# A nanobody against the retrotransposon gag domain-containing protein of *Solanum verrucosum*

The target is the retrotransposon gag domain-containing protein from *Solanum verrucosum*, in a stretch that may be one domain of the full protein.

Target sequence: MLAQVVANPVQQGAQAPRTTTHGERVRDFMRMNPPVFHGSKVDEDPQEFIDEVCKILTIMDVGACEKVELAAYQLKGVAQIWFDQWKGEKGNGCVVLWEDFKLAFLNRFFPLEFREAKLVEFMNLK

Starting nanobody sequence: DVQLQASGGGSVQAGGSLRLSCVASQNDLSNYFVGWYRQVPGSQRERVALIYKERTLYAGSVEGRFTISRDNAKNSIYLQMNNLKPEDSAVYYCRAGDDGNYWGQGTQVTVSS

Predicted complex (target, then binder):
């Protein structure tokens, strides 16, 4: 329907119906009951957080820069402060990819030293 | 591989109803994700409704008019569409799988005013 693009000004102000405006995407993401991550609680699992949030964002067909933006809503306390600082160091814009965020997040909250210590502990329990 | 077959499309006047069905041909549907999408020519495919685990989402344009459901015993996904409008005209696709990897063939829905 090519002719509709010359439409009246009301169409311009109302925007074509979309399943996902920014507000709707935030609402939809929250309705999926994504996990919350504080970074200060003893029983938080950073890998489980990343895996579940990633699956939800994939099902919602979220674009690359929106993935990180939506995930950040679920970061609280220490994790929120870290994210704001980390994102500020990388500069503004939609160039922050999910894989960059995932790597930075896991390095901060599930660092190699901790992973190596758990591996040694596992091997000793054998 | 899972194959999905969508059916139930057709022509209907505005205000009418249709029920779309999508049947998995070989394996059980994923217990975590099923969905319906639609596409008009020249546009990107858009999400209409989904079920993930115990949660259901609807596009704002269809909320209150459409209902997604599934019957795991029949390996089937349904979309009940009520109070149809001309802007609902599109090819409708079902989607399933743990990561949403499987897509059905489209079924055309045409709503005349």
């Amino acid at each position: 329907m090519l002719a509709q693009v010359v439409a009246n000004p009301v169409q311009q102000g109302a925007q074509a119906p979309r399943t996902t405006t920014h507000g709707e995407r935030v609402r939809d993401f929250m309705r999926m009951n994504p996990p919350v991550f504080h970074g200060s609680k003893v029983d938080e699992d950073p890998q489980e957080f990343i895996d579940e949030v990633c699956k939800i964002l994939t099902i919602m067909d979220v674009g690359a820069c929106e993935k990180v933006e939506l995930a950040a809503y679920q970061l609280k306390g220490v994790a929120q402060i870290w994210f704001d600082q980390w994102k500020g160091e990388k500069g503004n814009g939609c160039v922050v990819l999910w894989e960059d965020f995932k790597l930075a997040f896991l390095n901060r909250f599930f660092p190699l030293e901790f992973r190596e210590a758990k591996l040694v502990e596992f091997m000793n329990l054998k | 591989d899972v194959q999905l077959q969508a059916s139930g499309g057709g022509s209907v006047q505005a205000g009418g109803s249709l029920r779309l069905s999508c049947v998995a041909s070989q394996n059980d549907l994923s217990n975590y994700f099923v969905g319906w999408y639609r596409q008009v020519p020249g546009s990107q495919r858009e999400r209409v409704a989904l079920i993930y685990k115990e949660r259901t989402l609807y596009a704002g344009s269809v909320e209150g008019r459409f209902t997604i459901s599934r019957d795991n015993a029949k390996n089937s996904i349904y979309l009940q569409m009520n109070n149809l409008k001309p802007e609902d005209s599109a090819v409708y696709y079902c989607r399933a799988g743990d990561d949403g990897n499987y897509w059905g063939q489209g079924t055309q829905v045409t709503v005349s005013s």

Residues are numbered sequentially along each chain shown. Every structure and every effect on binding described here is computed, taken from a structure prediction model and its scoring of the interface, and none has been measured.

## CDR2 at positions 57 and 58

The first variant carries L57I, in the binder's CDR2. The edit is predicted to be advantageous: the variant ranks higher than the starting design and becomes the best design so far. L57 lies against the target's D28 and M32, whereas I57 lies against D28 and R31 in a slightly different pose. Leucine and isoleucine are equally large and similarly hydrophobic, so these contacts alone do not explain the gain.

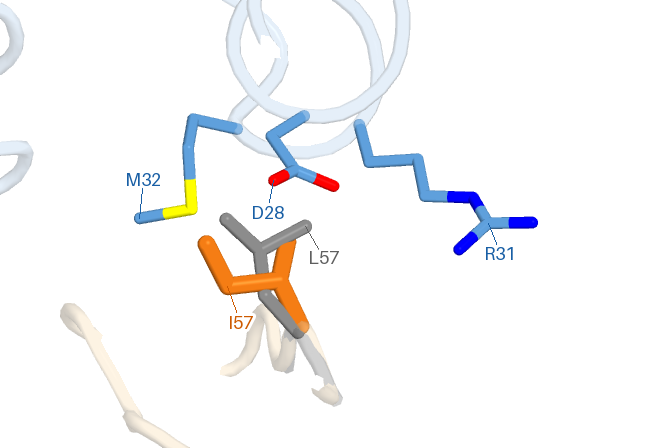
L57I in close-up, with the old side chain in gray, the new one in orange and target residues D28, R31 and M32 in blue. Dashes in these pictures mark polar contacts in a single prediction; the text follows the consensus of the predictions, so the two can differ.

The next variant combines I57N + Y58D, two neighbours in CDR2. Together they are predicted to be severely damaging, and I57 and Y58 stay. Before the change, I57 rests on the target's D28 and R31, while Y58 only grazes R27. Afterwards the model no longer settles on a credible placement of the binder. The pair replaces two largely apolar side chains with polar or charged ones, which may weaken the packing, but the damage cannot be assigned to either edit.

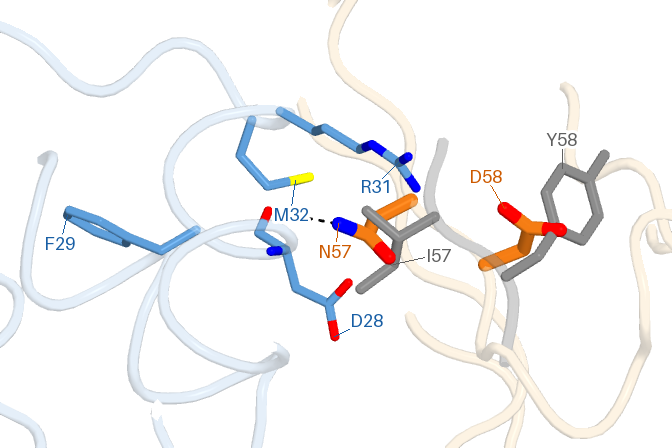
I57N + Y58D in close-up, with target residues D28, F29, R31 and M32.

## G97 in CDR3 and L29 in CDR1

G97V places a side chain on a CDR3 glycine. It is predicted to be severely damaging, so the best design so far keeps G97. The glycine has no lasting contact with the target, and with valine the model finds no reliable pose. A likely reason is that the added bulk does not fit the loop arrangement of this design.

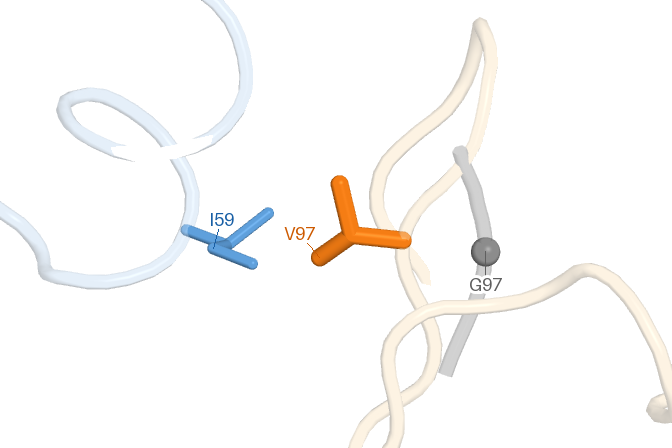
G97V in close-up, with target residue I59.

L29I exchanges one hydrophobic residue for another in CDR1. It is predicted to be tolerated, ranking level with the best design so far, which keeps L29. Neither side chain has a steady contact with the target, which fits the neutral result. The pose does move, and the binder's R55 loses its hydrogen bond to the backbone of the target's M32, without a noticeable cost in the ranking.

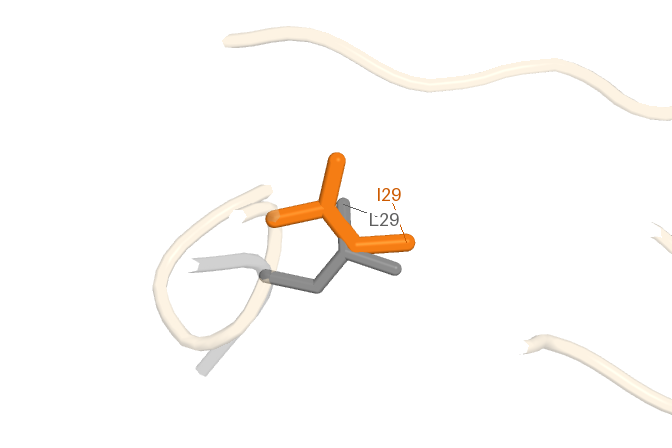
L29I in close-up, where no target residue is close enough to be drawn.

## CDR2 at positions 52 and 50

Y52H alters an aromatic residue of CDR2. The edit is predicted to be damaging, and Y52 is retained. The tyrosine packs against the target's M32, E52, K55, I56 and I59 and hydrogen-bonds to E52. The histidine keeps only M32 and I59, and the binder's R55 again loses its bond to the backbone of M32. Histidine's smaller ring probably covers too little of this surface.

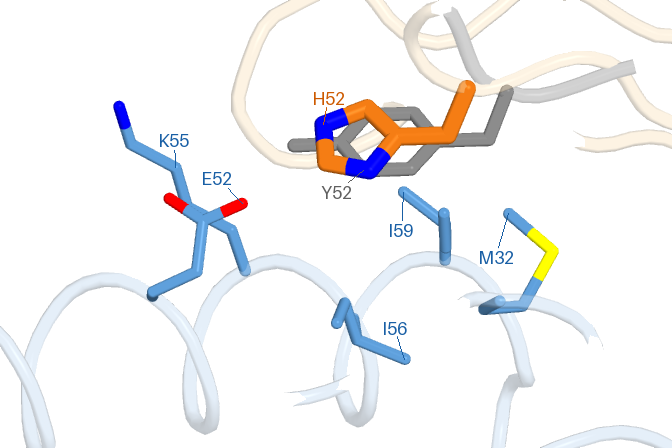
Y52H in close-up, with target residues M32, E52, K55, I56 and I59.

L50F enlarges a hydrophobic side chain in the same loop. This variant ranks far lower, and L50 stays. The leucine sits on the target's M32; the phenylalanine sits on I59 instead, in a shifted pose. Both residues are hydrophobic, so the problem is more likely one of size, with the larger ring disturbing the fit.

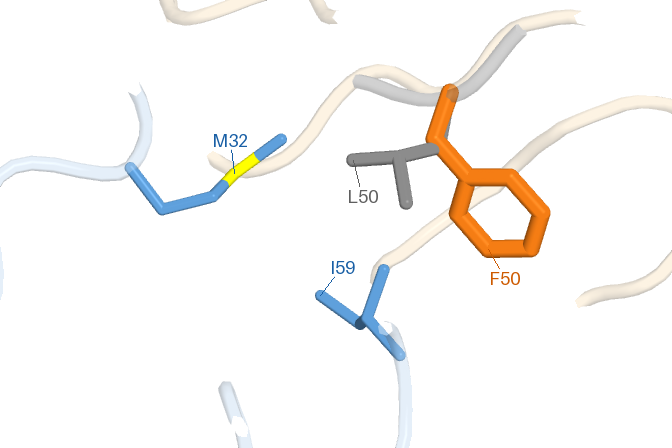
L50F in close-up, with target residues M32 and I59.

## CDR1 at positions 33 and 35

F33L removes an aromatic ring from CDR1. It is predicted to be severely damaging and is not adopted. F33 packs against the target's I59, but with L33 no dependable pose remains. Leucine is still hydrophobic, which suggests that the ring itself matters here.

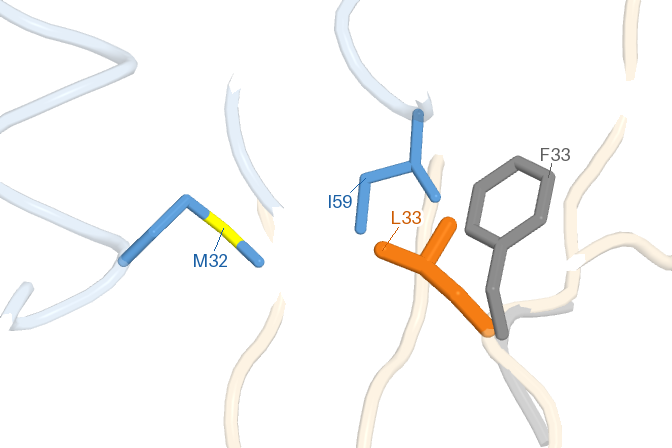
F33L in close-up, with target residues M32 and I59.

F33I + N101I changes the same CDR1 position together with one in CDR3. This variant also ranks far lower, leaving the best design so far unchanged. F33 has its contact with the target's I59, N101 has no steady one, and the edited binder is not placed with any confidence. Losing the ring may again be responsible, but a contribution from N101I cannot be excluded.

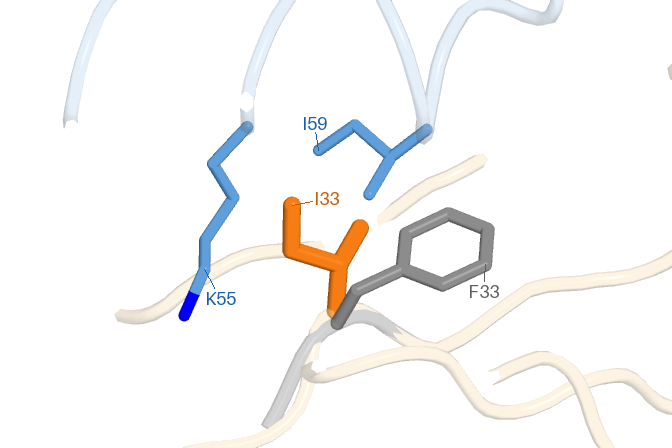
F33I + N101I in close-up around position 33, with target residues K55 and I59.

F33Y + G97V pairs a CDR1 edit with one in CDR3. The combination is predicted to be advantageous, and both edits are carried into the new best design so far. Where F33 meets only I59, Y33 packs against the target's M32, E52, K55, I56 and I59 and hydrogen-bonds to E52. V97 now packs against K55, T58 and I59, where G97 had no steady partner.

The surroundings rearrange as well. The binder's R45 gains a salt bridge with the target's D61, Y37 exchanges its hydrogen bond to D61 for packing, L50 moves from M32 to I59, and Y52 leaves M32. Tyrosine's polar hydroxyl plausibly suits a site that mixes charged and hydrophobic residues. Since G97V is damaging beside F33, valine's effect appears to depend on its context; F33Y has not been tested alone.

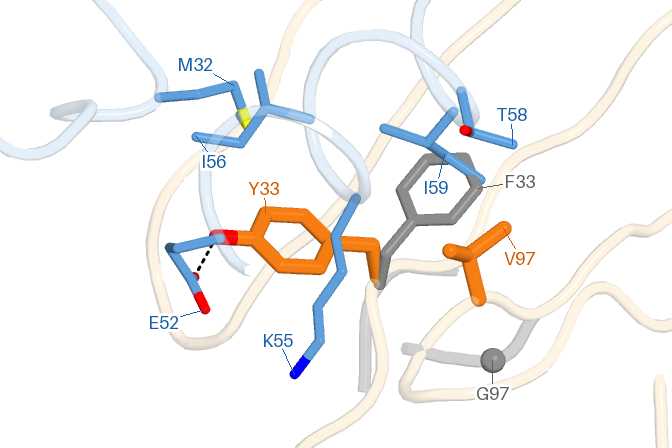
F33Y + G97V in close-up, with target residues M32, E52, K55, I56, T58 and I59.

G35R puts a long, charged side chain on a CDR1 glycine. It is predicted to be severely damaging, and G35 stays. The glycine makes only marginal contact with the target's I59, and the arginine variant yields no trustworthy pose. There is probably little room for a large side chain here.

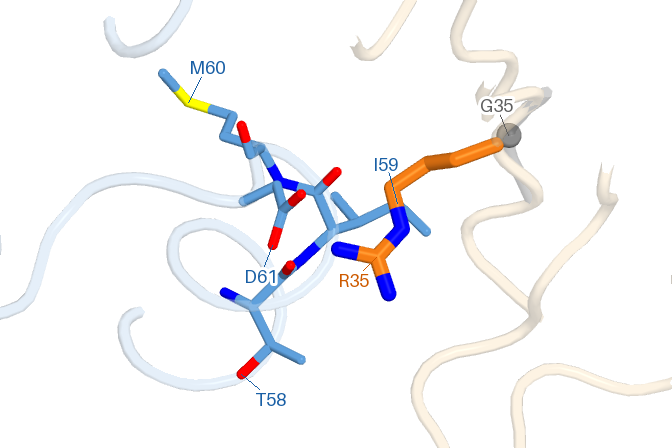
G35R in close-up, with target residues T58, I59, M60 and D61.

G35M tests a long but uncharged side chain at the same position. It too ranks far lower and is set aside. The slight contact with I59 again gives way to an unresolved placement. Because methionine carries no charge, bulk is the more likely common cause.

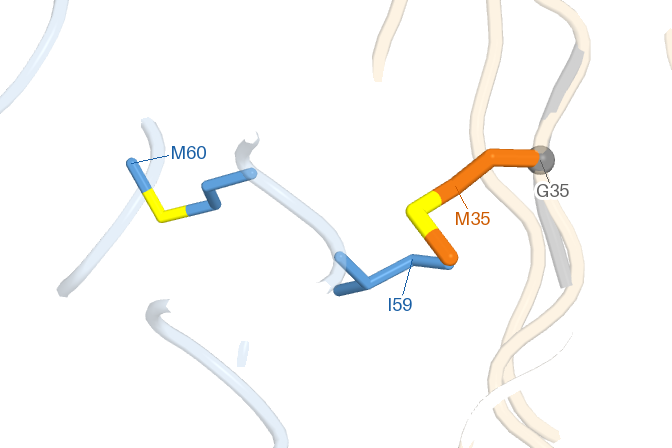
G35M in close-up, with target residues I59 and M60.

Y33R replaces the CDR1 tyrosine with arginine. The edit is predicted to be severely damaging, so Y33 remains. R33 hydrogen-bonds to the backbone of the target's K55 and packs against K55 and I59, but the contacts with M32, E52 and I56 disappear. The binder's Y52 and K53 pick up polar contacts with E52, while R45 loses its salt bridge with D61 and R95 its bond to the backbone of T58. The gains evidently do not compensate, in line with a need for an aromatic ring at position 33.

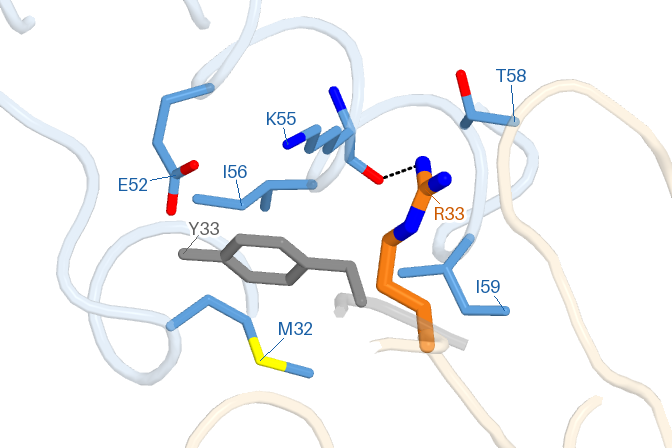
Y33R in close-up, with target residues M32, E52, K55, I56, T58 and I59.

## CDR3 and the neighbouring V34

V97W enlarges the CDR3 valine. It is predicted to be severely damaging, and V97 is kept. The valine packs against the target's K55, T58 and I59; with tryptophan, the model gives no convincing pose. The much larger side chain is probably too big for the space that valine fills.

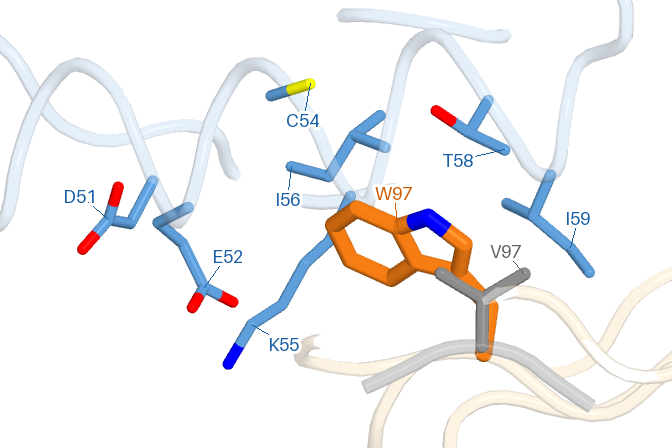
V97W in close-up, with target residues D51, E52, C54, K55, I56, T58 and I59.

N101D adds a negative charge to CDR3. The edit is predicted to be advantageous and becomes part of the best design so far. Both N101 and D101 have only a marginal contact with the target's T58. The pose shifts a little, but the contacts do not show why the aspartate ranks higher.

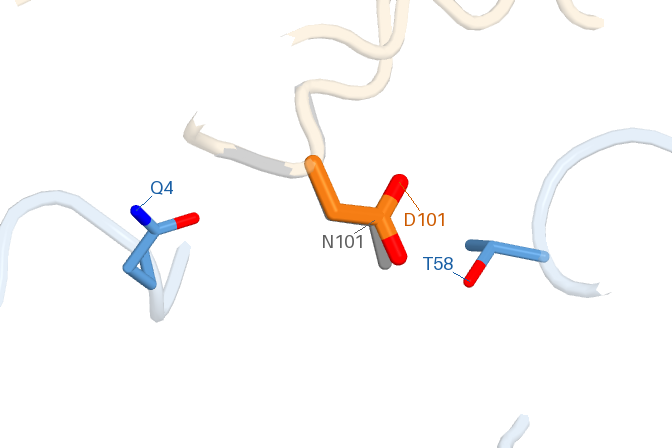
N101D in close-up, with target residues Q4 and T58.

D98G removes a charged side chain from CDR3. It is predicted to be tolerated, with no clear change in rank, and D98 is retained. Aspartate and glycine alike make only slight contact with the target's K55. Although their charges are opposite, D98 and K55 form no salt bridge in the model, so little is lost.

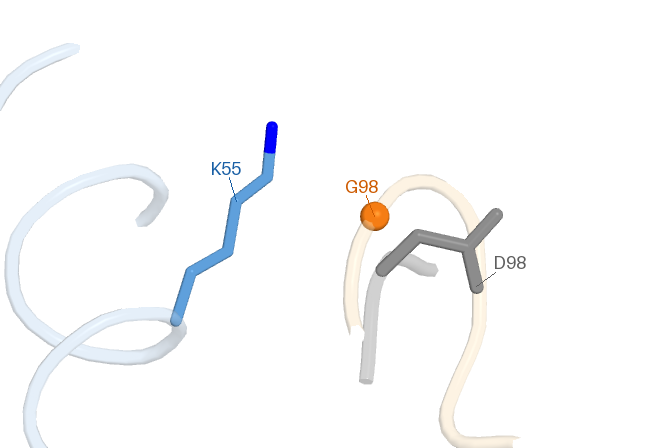
D98G in close-up, with target residue K55.

V34L slightly enlarges a hydrophobic residue in CDR1. The change is predicted to be tolerated, and the best design so far keeps V34. Either side chain only brushes the target's I59, so a modest increase in size at this edge has little visible effect.

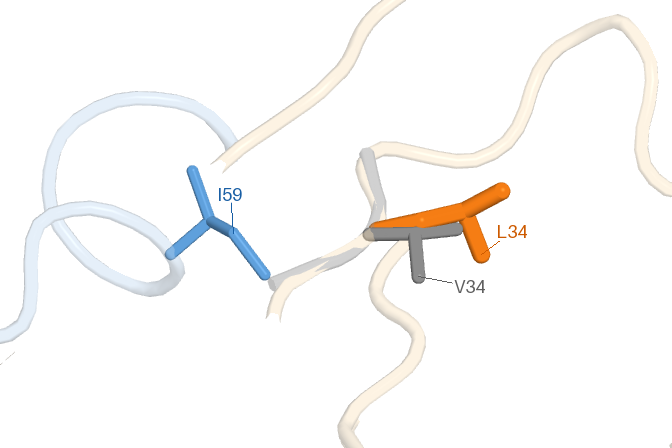
V34L in close-up, with target residue I59.

R95W replaces a charged CDR3 residue with an aromatic one. It is predicted to be severely damaging, and R95 stays. The arginine forms a salt bridge with the target's D61, hydrogen-bonds to the backbone of T58 and packs against T58 and I59. No reliable pose survives the edit. Tryptophan has no charge with which to answer D61, a likely part of the loss.

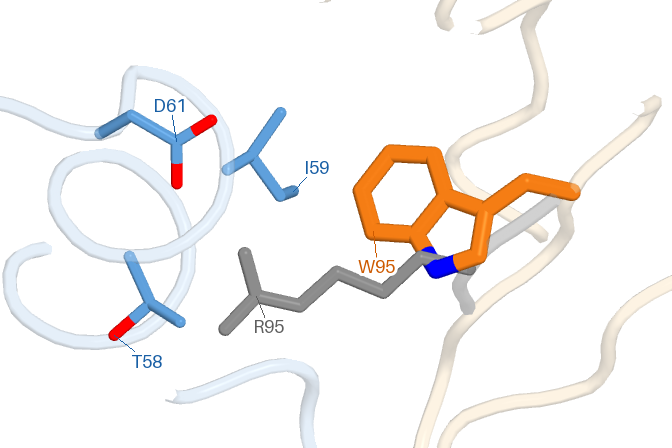
R95W in close-up, with target residues T58, I59 and D61.

## CDR2 at positions 57 and 50

I57T makes position 57 smaller and more polar. It is predicted to be tolerated, ranking about level, and I57 is kept. The isoleucine packs against the target's D28 and M32, the threonine against D28 and R31. A strongly hydrophobic side chain therefore seems unnecessary here.

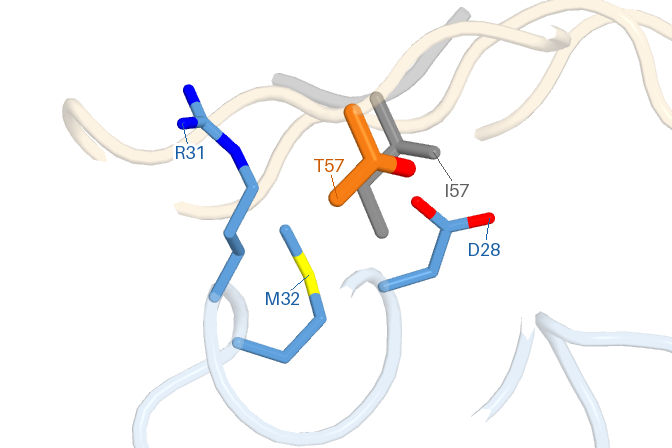
I57T in close-up, with target residues D28, R31 and M32.

L50S shortens the CDR2 leucine and makes it polar. The edit is predicted to be damaging, and L50 remains. The leucine packs against the target's I59 and M60, while the serine reaches only I59. As the pose shifts, the binder's Y33 also leaves M32 and R95 leaves I59. Serine probably offers too little hydrophobic surface.

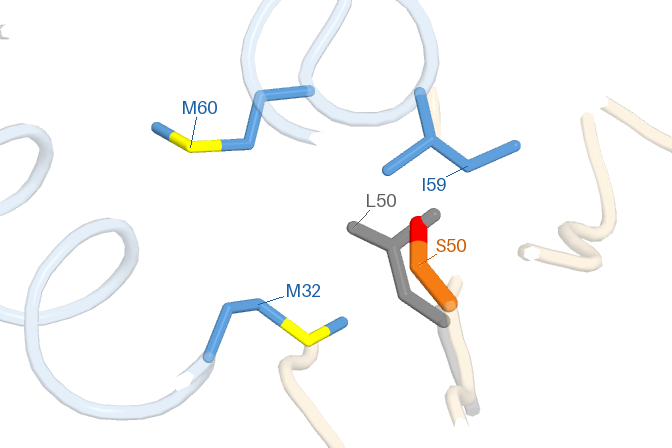
L50S in close-up, with target residues M32, I59 and M60.

## The final design

The overall best is the design carrying L57I, F33Y, G97V and N101D, which is predicted to be far better than the starting nanobody.

Final nanobody sequence: DVQLQASGGGSVQAGGSLRLSCVASQNDLSNYYVGWYRQVPGSQRERVALIYKERTIYAGSVEGRFTISRDNAKNSIYLQMNNLKPEDSAVYYCRAVDDGDYWGQGTQVTVSS

Its modelled interface is confident. Y33, L50 and V97 gather around the target's I59, while R45 and R95 form salt bridges with D61 and R47 forms one with D28. R55 hydrogen-bonds to the backbone of M32, and Y37 to that of I59.

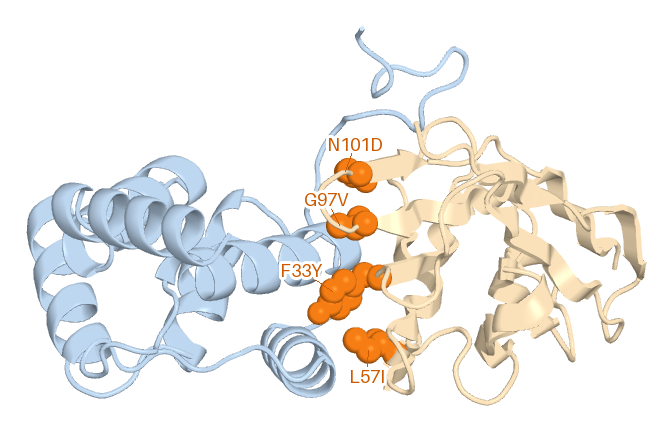
The whole final complex, with the target in pale blue, the binder in pale orange and the side chains that differ from the start as orange spheres.

## What this target wants from a binder

The predictions favor a binder that covers the hydrophobic patch around I59, M32 and M60 and meets the acidic residues at its edges. Position 33 calls for an aromatic side chain: leucine and arginine are both damaging, and tyrosine appears in the best design, though only tested together with G97V. Position 50 favors leucine, since phenylalanine and serine both rank lower. Position 52 favored tyrosine over histidine when F33 was still present.

Arginine at position 95 suits D61 and is poorly replaced by tryptophan. R45 and R47 also pair with acidic target residues, although neither has been varied. In CDR3, valine at position 97 works alongside Y33 but not F33, and tryptophan there is damaging. Aspartate at position 101 is favored for reasons the contacts leave open.

Large side chains at position 35 are best avoided. Position 57 accepts isoleucine or threonine, while asparagine has failed there only in company with Y58D. Positions 29, 34 and 98 tolerate the single changes tried, so they offer some freedom but no predicted gain so far.